Biochemist: The target is the cupin type-2 domain of tetracenomycin polyketide synthase protein TcmJ from Streptomyces glaucescens: HIELAPGESVTEHYHPFSDKYLYLIEGSLVVRVNGEEVRLERDEALFVTRGQRHRIENRGNVPARVV

The starting antibody Fv is: VH: QVQLVQSGAEVKKPGSSVKVSCKASGYNLTYYLLHWVRQAPGQGLEWMGIINPNVGVAYYNQRFKGRVTITADESTSTAYMELSSLRSEDTAVYYCARNAQARLYFDYWGQGTLVTVSS VL: DIVMTQTPLSLSVTPGQPASISCRSSQSLDYGFGFKNLHWYLQKPGQSPQLLIYKVSKPASGVPDRFSGSGSGTDFTLKISRVEAEDVGVYYCMQRLGYKATFGQGTKLEIK

A model of the two together, with the target as the first chain:
């Protein structure tokens, strides 16, 4: 799992052979999936399927922890 | 404006196949999962399957025992559902429905396509 | 496979009165990790279905405050606090994890 400091991001990428659940333990994140911004709040999950390009960004003022 | 526009109604004989189209406009077909759902007259909704159009991989409701094939054509922005070995109980309205981005529910539905199977 | 069972299958309500629809799953939907995998759709007469409530309790865009959802585990409920004529149609619950989805049988709401 990953921790993002305020203002930190994970560069846009995709997974060609796997599907992923992104589950937010702490904080809040903005996840851009194929160019569309989707908000991920604490205790929420997103289902990002293979081939979907996504970028993860912490636009908040507290650390965000995601698995 | 996101729209899913399906092909017109069809009348088919038992034992034949039908291929229903679903043309996406207002968004890129490959960016969203797409579902197929049917509804027999006077009956409820039945999930048939889903496609990831970016990679061309589909997953099916096993109740159809391999009679369903779901495909997508990026170049025409159109998805297809083909149902083979038709029976009278396959008479239904067939819908395509878009998966909300990265969520587990549907945000847009096609208008439906009536397929009638009669001798 | 998960079976979704709705009760009642039909109900007739006087305008202005409340309505309640139950949806029961054959196994718990409490998967943790923010997976609130129970959604409600409304199919008005002559129309395609439309999303009404997602993730158990969240209203879809444009859905009036009189609609609310609740539940956990195997038992989920959709409530309409005051039924209006425009609420007629068939209500479906749907569960989903991963790629597969399952609908309940539907509940037809009519005006008395």
């Amino acid at each position: 799992h990953i921790e993002l400091a305020p203002g930190e991001s994970v560069t846009e990428h995709y997974h060609p052979f796997s599907d992923k659940y992104l589950y937010l333990i702490e904080g809040s994140l903005v996840v851009r999936v194929n160019g569309e911004e989707v908000r991920l709040e604490r205790d929420e999950a997103l289902f990002v399927t293979r081939g979907q390009r996504h970028r993860i960004e912490n636009r908040g003022n507290v650390p965000a922890r995601v698995v | 404006q996101v729209q899913l526009v399906q092909s017109g109604a069809e009348v088919k004989k038992p034992g034949s196949s039908v291929k229903v189209s679903c043309k996406a406009s207002g968004y890129n077909l490959t960016y969203y999962l797409l579902h197929w759902v049917r509804q027999a007259p006077g009956q409820g909704l039945e999930w048939m399957g889903i496609i990831n159009p970016n990679v061309g991989v589909a997953y099916y409701n096993q109740r159809f025992k391999g009679r369903v094939t779901i495909t997508a054509d990026e170049s025409t922005s159109t998805a297809y559902m083909e149902l083979s070995s038709l029976r009278s109980e396959d008479t239904a309205v067939y819908y395509c429905a878009r998966n909300a981005q990265a969520r587990l529910y549907f945000d847009y539905w096609g208008q439906g396509t009536l397929v009638t199977v009669s001798s | 496979d998960i079976v979704m069972t709705q009760t009642p299958l039909s109900l007739s309500v006087t305008p202005g009165q409340p309505a309640s629809i139950s949806c029961r799953s054959s196994q718990s939907l409490d998967y943790g990790f923010g997976f609130k995998n129970l959604h409600w759709y409304l199919q008005k007469p002559g129309q395609s279905p439309q999303l009404l409530i997602y993730k158990v309790s969240k209203p879809a865009s444009g859905v009036p405050d009189r609609f609310s959802g609740s539940g956990s585990g195997t038992d989920f409920t959709l409530k309409i606090s005051r039924v209006e004529a425009e609420d007629v149609g068939v209500y479906y619950c749907m569960q989903r994890l991963g790629y597969k989805a399952t609908f309940g049988q539907g509940t037809k709401l009519e005006i008395k």

Structural biologist: Every structure and outcome here comes from prediction, not measurement.

Biochemist: Numbering each chain sequentially, with H: for heavy, L: for light and target residues unprefixed, what does H:Y59E/H:R103E/L:G98W do?

Structural biologist: H:Tyr59 grazes Arg50, H:Arg103 touches Leu46 and hydrogen-bonds to Arg39's backbone, and L:Gly98's backbone bonds to Tyr21. The mutant is predicted to be very harmful. No reliable pose emerges, so blame cannot be assigned.

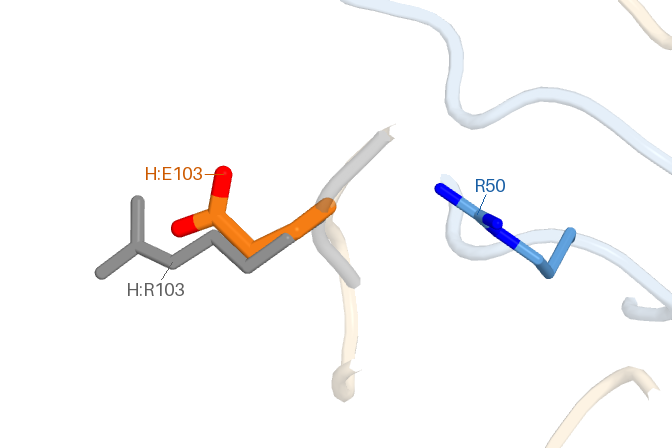
H:R103E near Arg50, with the old binder overlaid on the new pose (old side chain gray, new orange, target residues blue). These views use one predicted model apiece and draw its polar contacts as dashes; the text goes by what most predictions agree on, which may be fewer bonds.

Biochemist: What about H:Y31Q/L:F33M?

Structural biologist: H:Tyr31 meets Asn34 through packing and a backbone hydrogen bond, while L:Phe33 rests on Tyr23. The pair is predicted to be harmless but no improvement, so it is dropped. H:Gln31 keeps both contacts, suggesting they need no ring, and L:Met33 shifts to Ile25.

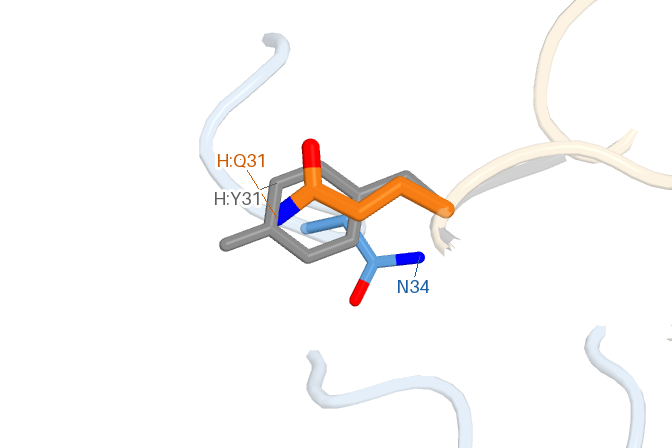
H:Y31Q beside Asn34.

Biochemist: And H:N54L/L:F33Y?

Structural biologist: H:Asn54 hydrogen-bonds to Gly51's backbone, and L:Phe33 lies against Tyr23. Predicted to be slightly helpful, this becomes the current lead. H:Leu54 trades the bond for packing against Gly51, while L:Tyr33 keeps its contact and adds a backbone hydrogen bond to Tyr23. Either could explain the gain.

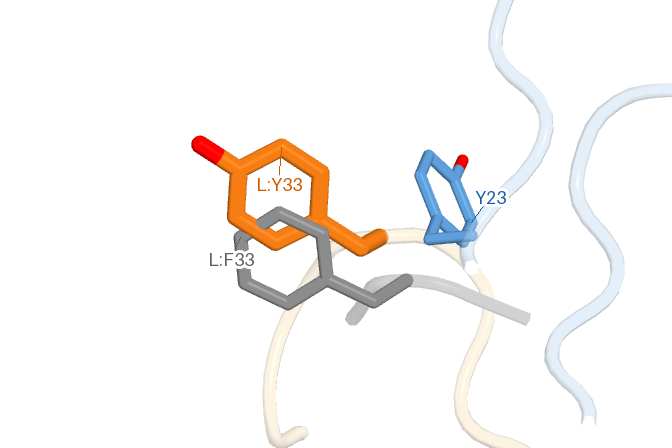
L:F33Y beside Tyr23.

Biochemist: How does H:A102L/L:F35V fare?

Structural biologist: H:Ala102 touches Leu46 and pairs backbones with Phe47; L:Phe35 contacts Tyr21 and Ala45. The predicted effect is neutral, so the current lead stays. H:Leu102 additionally reaches Val31, Val33, Val38 and Val48, and L:Val35 exchanges Tyr21 for Tyr23. However, H:Tyr31 and H:Gln101 lose hydrogen bonds, perhaps cancelling the extra hydrophobic packing.

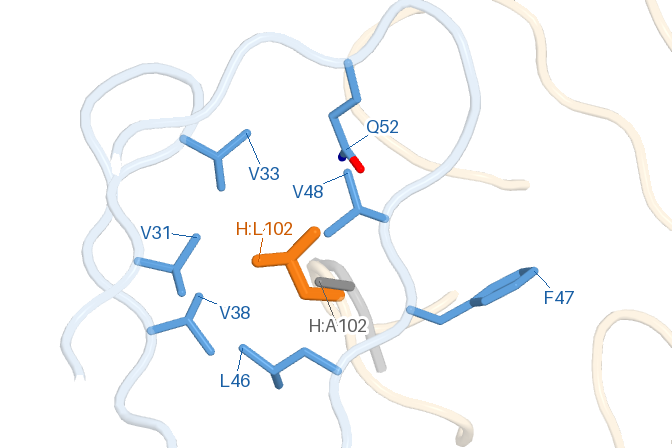
H:A102L among Val31, Val33, Val38, Leu46, Phe47 and Val48.

Biochemist: What happens with H:V55Q/H:Q101F/L:Y99Q?

Structural biologist: H:Val55 leans on Arg50. H:Gln101 sits against Val33, Glu36 and Val38, hydrogen-bonding to Val33's backbone and Gln52. L:Tyr99 bonds to Asp19 and covers Phe47 and Thr49. Replacing them is predicted to be severely harmful. The pose becomes uncertain, possibly because polar anchors on both chains disappear together.

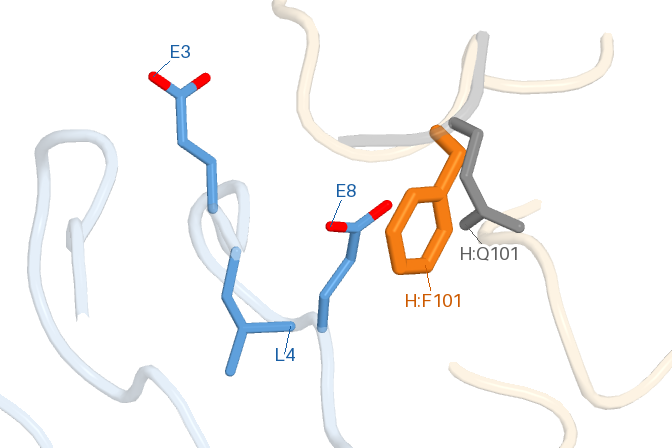
H:Q101F with Glu3, Leu4 and Glu8, the old binder overlaid on the new pose.

Biochemist: And H:L104F/L:Y33M?

Structural biologist: H:Leu104 touches Phe47, and L:Tyr33 engages Tyr23. This mutant is predicted to be helpful and becomes the current lead. H:Phe104 spans Tyr21, Ala45, Leu46 and Phe47, L:Met33 preserves the Tyr23 contacts, and H:Asn52 gains a hydrogen bond to Thr49. A broad ring probably suits this largely hydrophobic strand surface, though its effect is not isolated.

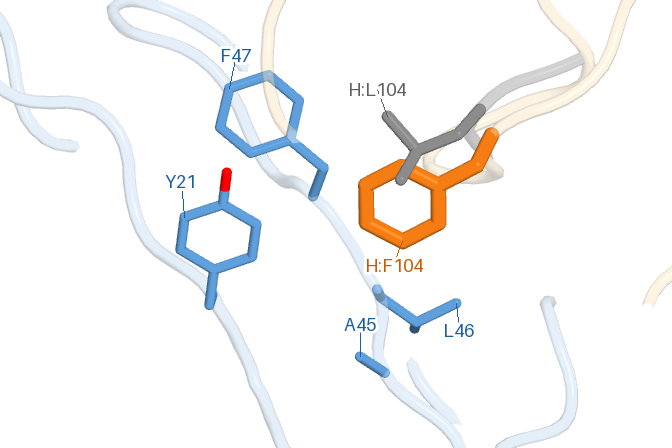
H:L104F with Tyr21, Ala45, Leu46 and Phe47.

Biochemist: What about L:G32Y/L:M33Y/L:F35P, all in CDR-L1?

Structural biologist: L:Gly32 has no stable partner, L:Met33 engages Tyr23, and L:Phe35 touches Tyr23 and Ala45. Together the substitutions are predicted to be slightly helpful, and they carry forward. L:Tyr33 lies against Tyr23 and Val67, but neither L:Tyr32 nor L:Pro35 makes lasting contact, and L:Leu97 and L:Gly98 release Tyr21. The contacts do not readily explain the gain.

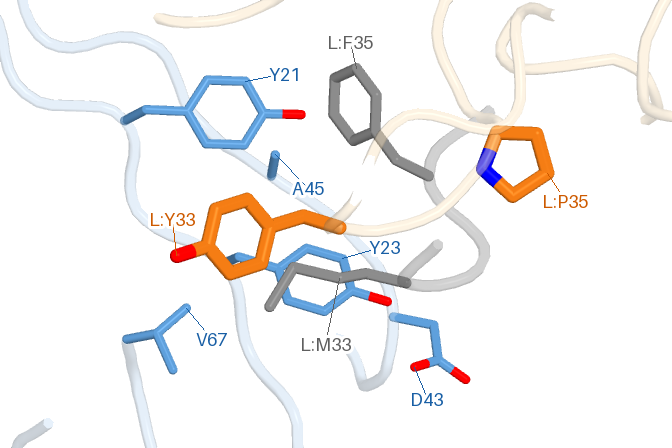
L:M33Y/L:F35P with Tyr21, Tyr23, Asp43, Ala45 and Val67.

Biochemist: What does H:Y31K/H:Y32H do?

Structural biologist: In CDR-H1, H:Tyr31 contacts Asn34 and H:Tyr32 hydrogen-bonds to Glu36. The change is predicted to be harmless, without benefit, and is not kept. H:Lys31 holds Asn34 as before, whereas H:His32 only brushes Glu36, suggesting that bond is dispensable.

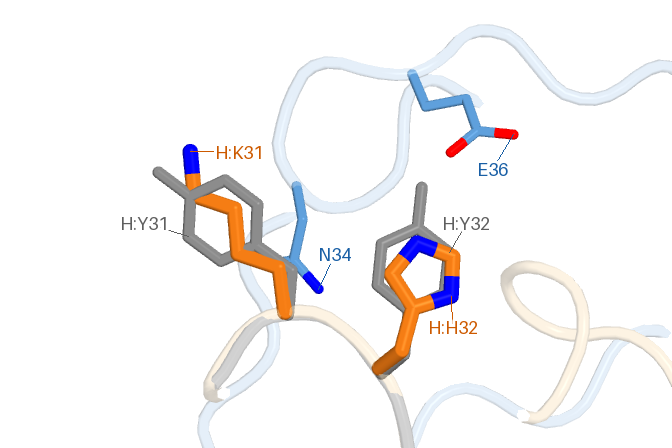
H:Y31K/H:Y32H beside Asn34 and Glu36.

Biochemist: And L:K55N/L:Y99E?

Structural biologist: L:Lys55 forms a salt bridge with Glu44; L:Tyr99 contacts Asp19, Phe47 and Thr49. This pair is predicted to be harmful. L:Asn55 retains only a hydrogen bond to Glu44, and L:Glu99 gives up the ring's packing while placing negative charge near Asp19. Both changes probably suit these acidic partners poorly.

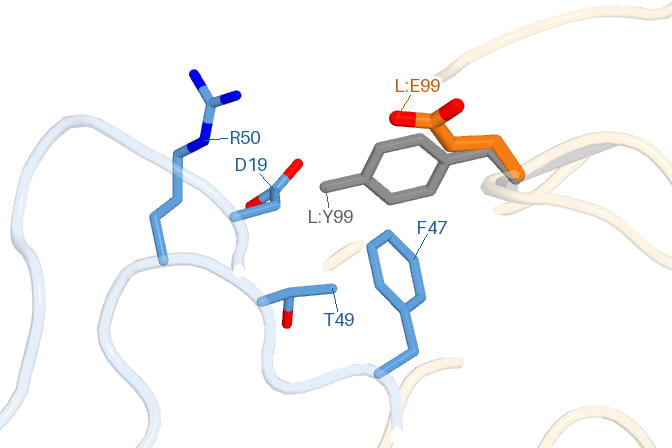
L:Y99E with Asp19, Phe47, Thr49 and Arg50.

Biochemist: How about H:Y31N/H:L54N/L:Y33F?

Structural biologist: H:Tyr31 meets Asn34, H:Leu54 covers Gly51, and L:Tyr33 touches Tyr23 and Val67. The predicted effect is harmful. H:Asn31 keeps Asn34, H:Asn54 regains its bond to Gly51's backbone, and L:Phe33 swaps Tyr23 for Tyr21. Two substitutions reverse an earlier slight gain, which hints that H:Leu54, L:Tyr33 or both matter.

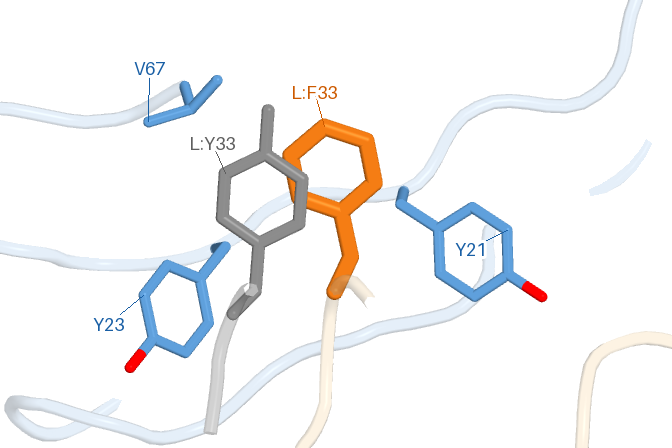
L:Y33F with Tyr21, Tyr23 and Val67.

Biochemist: What comes of H:Y31N/H:F104L?

Structural biologist: H:Tyr31 contacts Asn34, while H:Phe104 covers Tyr21, Ala45, Leu46 and Phe47. The mutant is predicted to be harmful. H:Asn31 adds a backbone bond to Gln52, but H:Leu104 no longer reaches Ala45 or Leu46, and L:Tyr33 loses its packing. Thinner hydrophobic coverage is the likely cause.

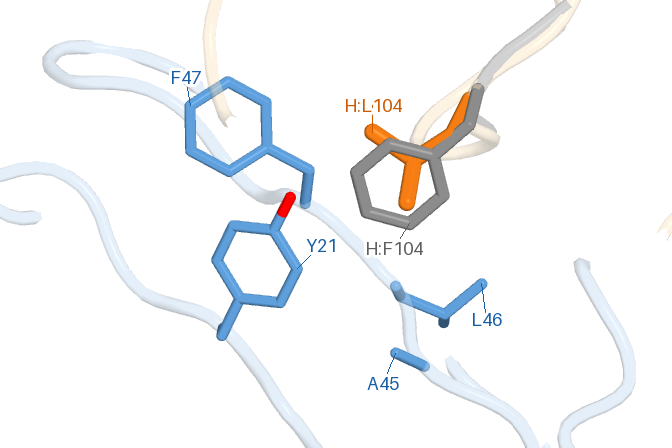
H:F104L with Tyr21, Ala45, Leu46 and Phe47.

Biochemist: And H:V57E/H:R103Q?

Structural biologist: H:Val57, in CDR-H2, lacks a consistent partner; H:Arg103 touches Val38 and Leu46 and bonds to Arg39's backbone. These substitutions are predicted to be helpful and join the current lead. H:Glu57 forms a salt bridge with Arg50, while H:Gln103 merely skims Val38, Ala45 and Leu46. The new charge pair plausibly outweighs the lost contacts, although either substitution could contribute.

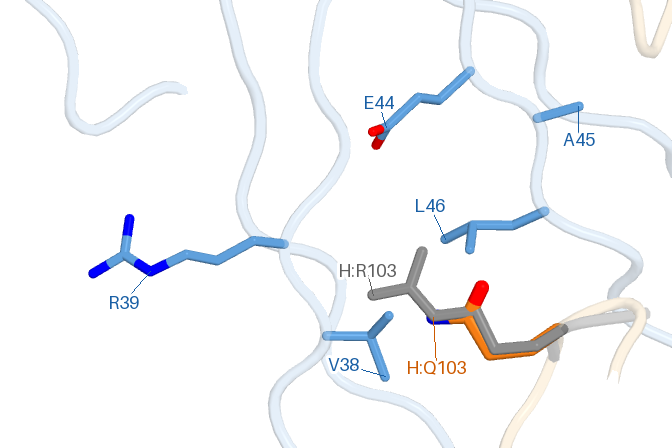
H:R103Q with Val38, Arg39, Glu44, Ala45 and Leu46.

Biochemist: What about H:A102F/L:Y32W?

Structural biologist: H:Ala102 contacts Leu46 and Phe47's backbone, and L:Tyr32 now grazes Tyr23. This is predicted to be very harmful. H:Phe102 keeps the backbone pairing and reaches Val31, Val33, Val48 and Gln52, while L:Trp32 meets Val67. As with leucine there, H:Tyr31 and H:Gln101 lose hydrogen bonds, so bulk may displace these neighbours, and a rigid ring may be harder to accommodate.

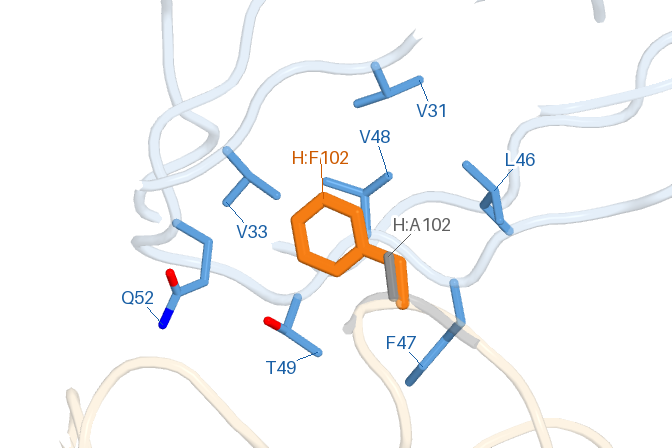
H:A102F among Val31, Val33, Leu46, Phe47, Val48 and Gln52.

Biochemist: How does H:V55Q/L:G98I fare?

Structural biologist: H:Val55 rests against Arg50, and L:Gly98's backbone bonds to Tyr21. Changing both is predicted to be harmful. H:Gln55 keeps Arg50 and bonds to Pro16's backbone; L:Ile98 trades its hydrogen bond for packing against Tyr21 and Phe47. Meanwhile H:Asn52 loses its bond to Arg50 and L:Tyr99 its packing against Asp19, so the larger side chains may unsettle nearby contacts.

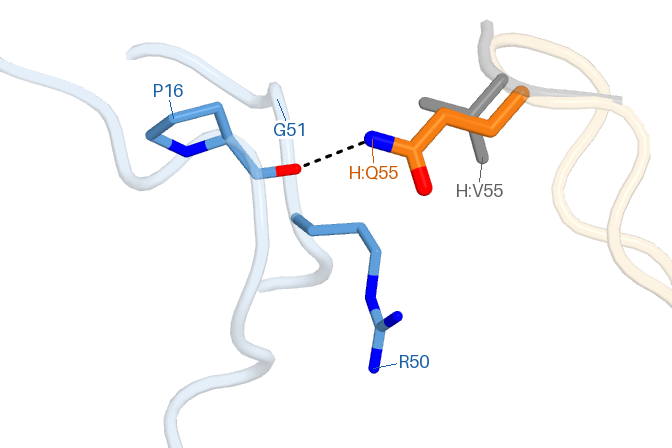
H:V55Q with Pro16, Arg50 and Gly51.

Biochemist: And H:Y31Q/H:F104V?

Structural biologist: H:Tyr31 touches Asn34, and H:Phe104 bridges Tyr21 and the Ala45–Phe47 strand. The mutant is predicted to be severely harmful, with no dependable pose. Since H:Gln31 is tolerated in an earlier mutant, suspicion falls on valine, probably too short to cover this surface.

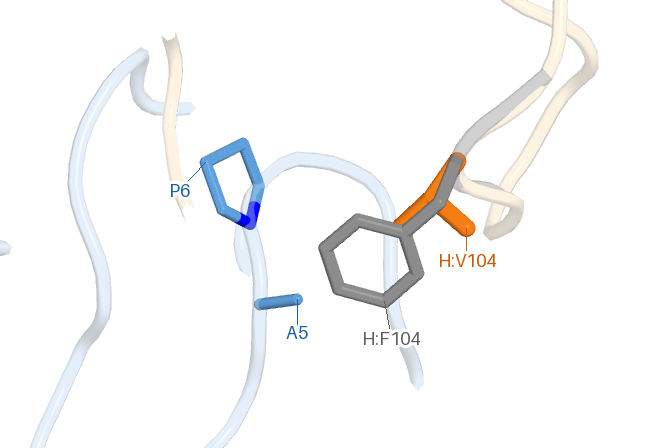
H:F104V with Ala5 and Pro6, the old binder overlaid on the new pose.

Biochemist: What does H:L33T/H:Q101R do?

Structural biologist: H:Leu33 contacts Thr49; H:Gln101 bonds to Val33's backbone and touches Glu36 and Val38. The predicted effect is very harmful, and the binder cannot be placed reliably. Arginine may not fit glutamine's niche, though shortening H:Leu33 could also matter.

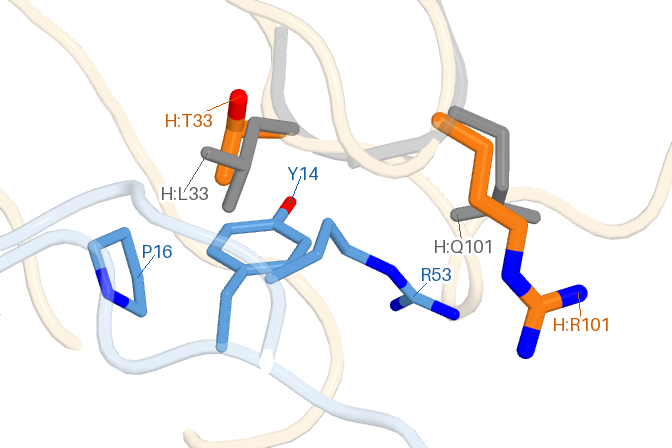
H:L33T/H:Q101R with Tyr14, Pro16 and Arg53, the old binder overlaid on the new pose.

Biochemist: What about H:F104W/L:Y99F?

Structural biologist: H:Phe104 covers Tyr21 and Ala45–Phe47, while L:Tyr99 bonds to Asp19 and touches Phe47 and Thr49. The pair is predicted to be harmful. H:Trp104 keeps the packing and bonds to Ala45's backbone, but L:Phe99 loses Asp19. The missing hydroxyl is a plausible cause, though tryptophan's bulk may contribute, since H:Ala102 slips off Leu46.

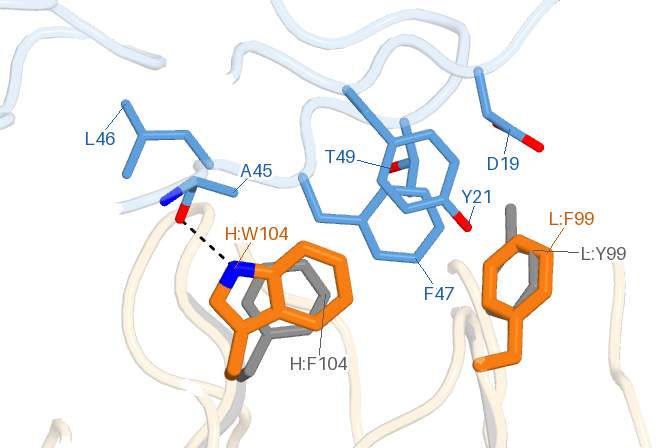
H:F104W/L:Y99F with Asp19, Tyr21, Ala45, Leu46, Phe47 and Thr49.

Biochemist: Which design is best overall?

Structural biologist: The one carrying H:N54L/H:V57E/H:R103Q/H:L104F/L:G32Y/L:F33Y/L:F35P. It is predicted to be far better than the start, with moderate confidence in its interface: VH: QVQLVQSGAEVKKPGSSVKVSCKASGYNLTYYLLHWVRQAPGQGLEWMGIINPLVGEAYYNQRFKGRVTITADESTSTAYMELSSLRSEDTAVYYCARNAQAQFYFDYWGQGTLVTVSS VL: DIVMTQTPLSLSVTPGQPASISCRSSQSLDYYYGPKNLHWYLQKPGQSPQLLIYKVSKPASGVPDRFSGSGSGTDFTLKISRVEAEDVGVYYCMQRLGYKATFGQGTKLEIK

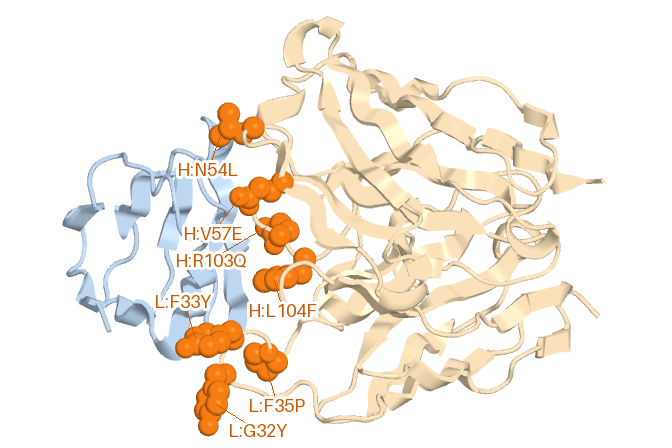
The final complex, with the target pale blue, the binder pale orange and side chains differing from the start as orange spheres.

Biochemist: What does this target want from a binder?

Structural biologist: The predictions favor CDR-H3 lying along the target's strands, with glutamine at H:101 bonding to Val33's backbone, a modest side chain at H:102 where the backbone pairs with Phe47, and phenylalanine at H:104 covering Tyr21 and Ala45–Phe47. Around that core, they favor partners for the charged residues: L:Tyr99 for Asp19, L:Lys55 for Glu44 and H:Glu57 for Arg50. Support for H:Leu54 and L:Tyr33 is weaker, and H:31 tolerates glutamine or lysine.

They disfavor shrinking H:104, a ring at H:102, bulk at H:101 or L:98, and negative charge beside Asp19. Because the substitutions come in groups, each preference remains an inference.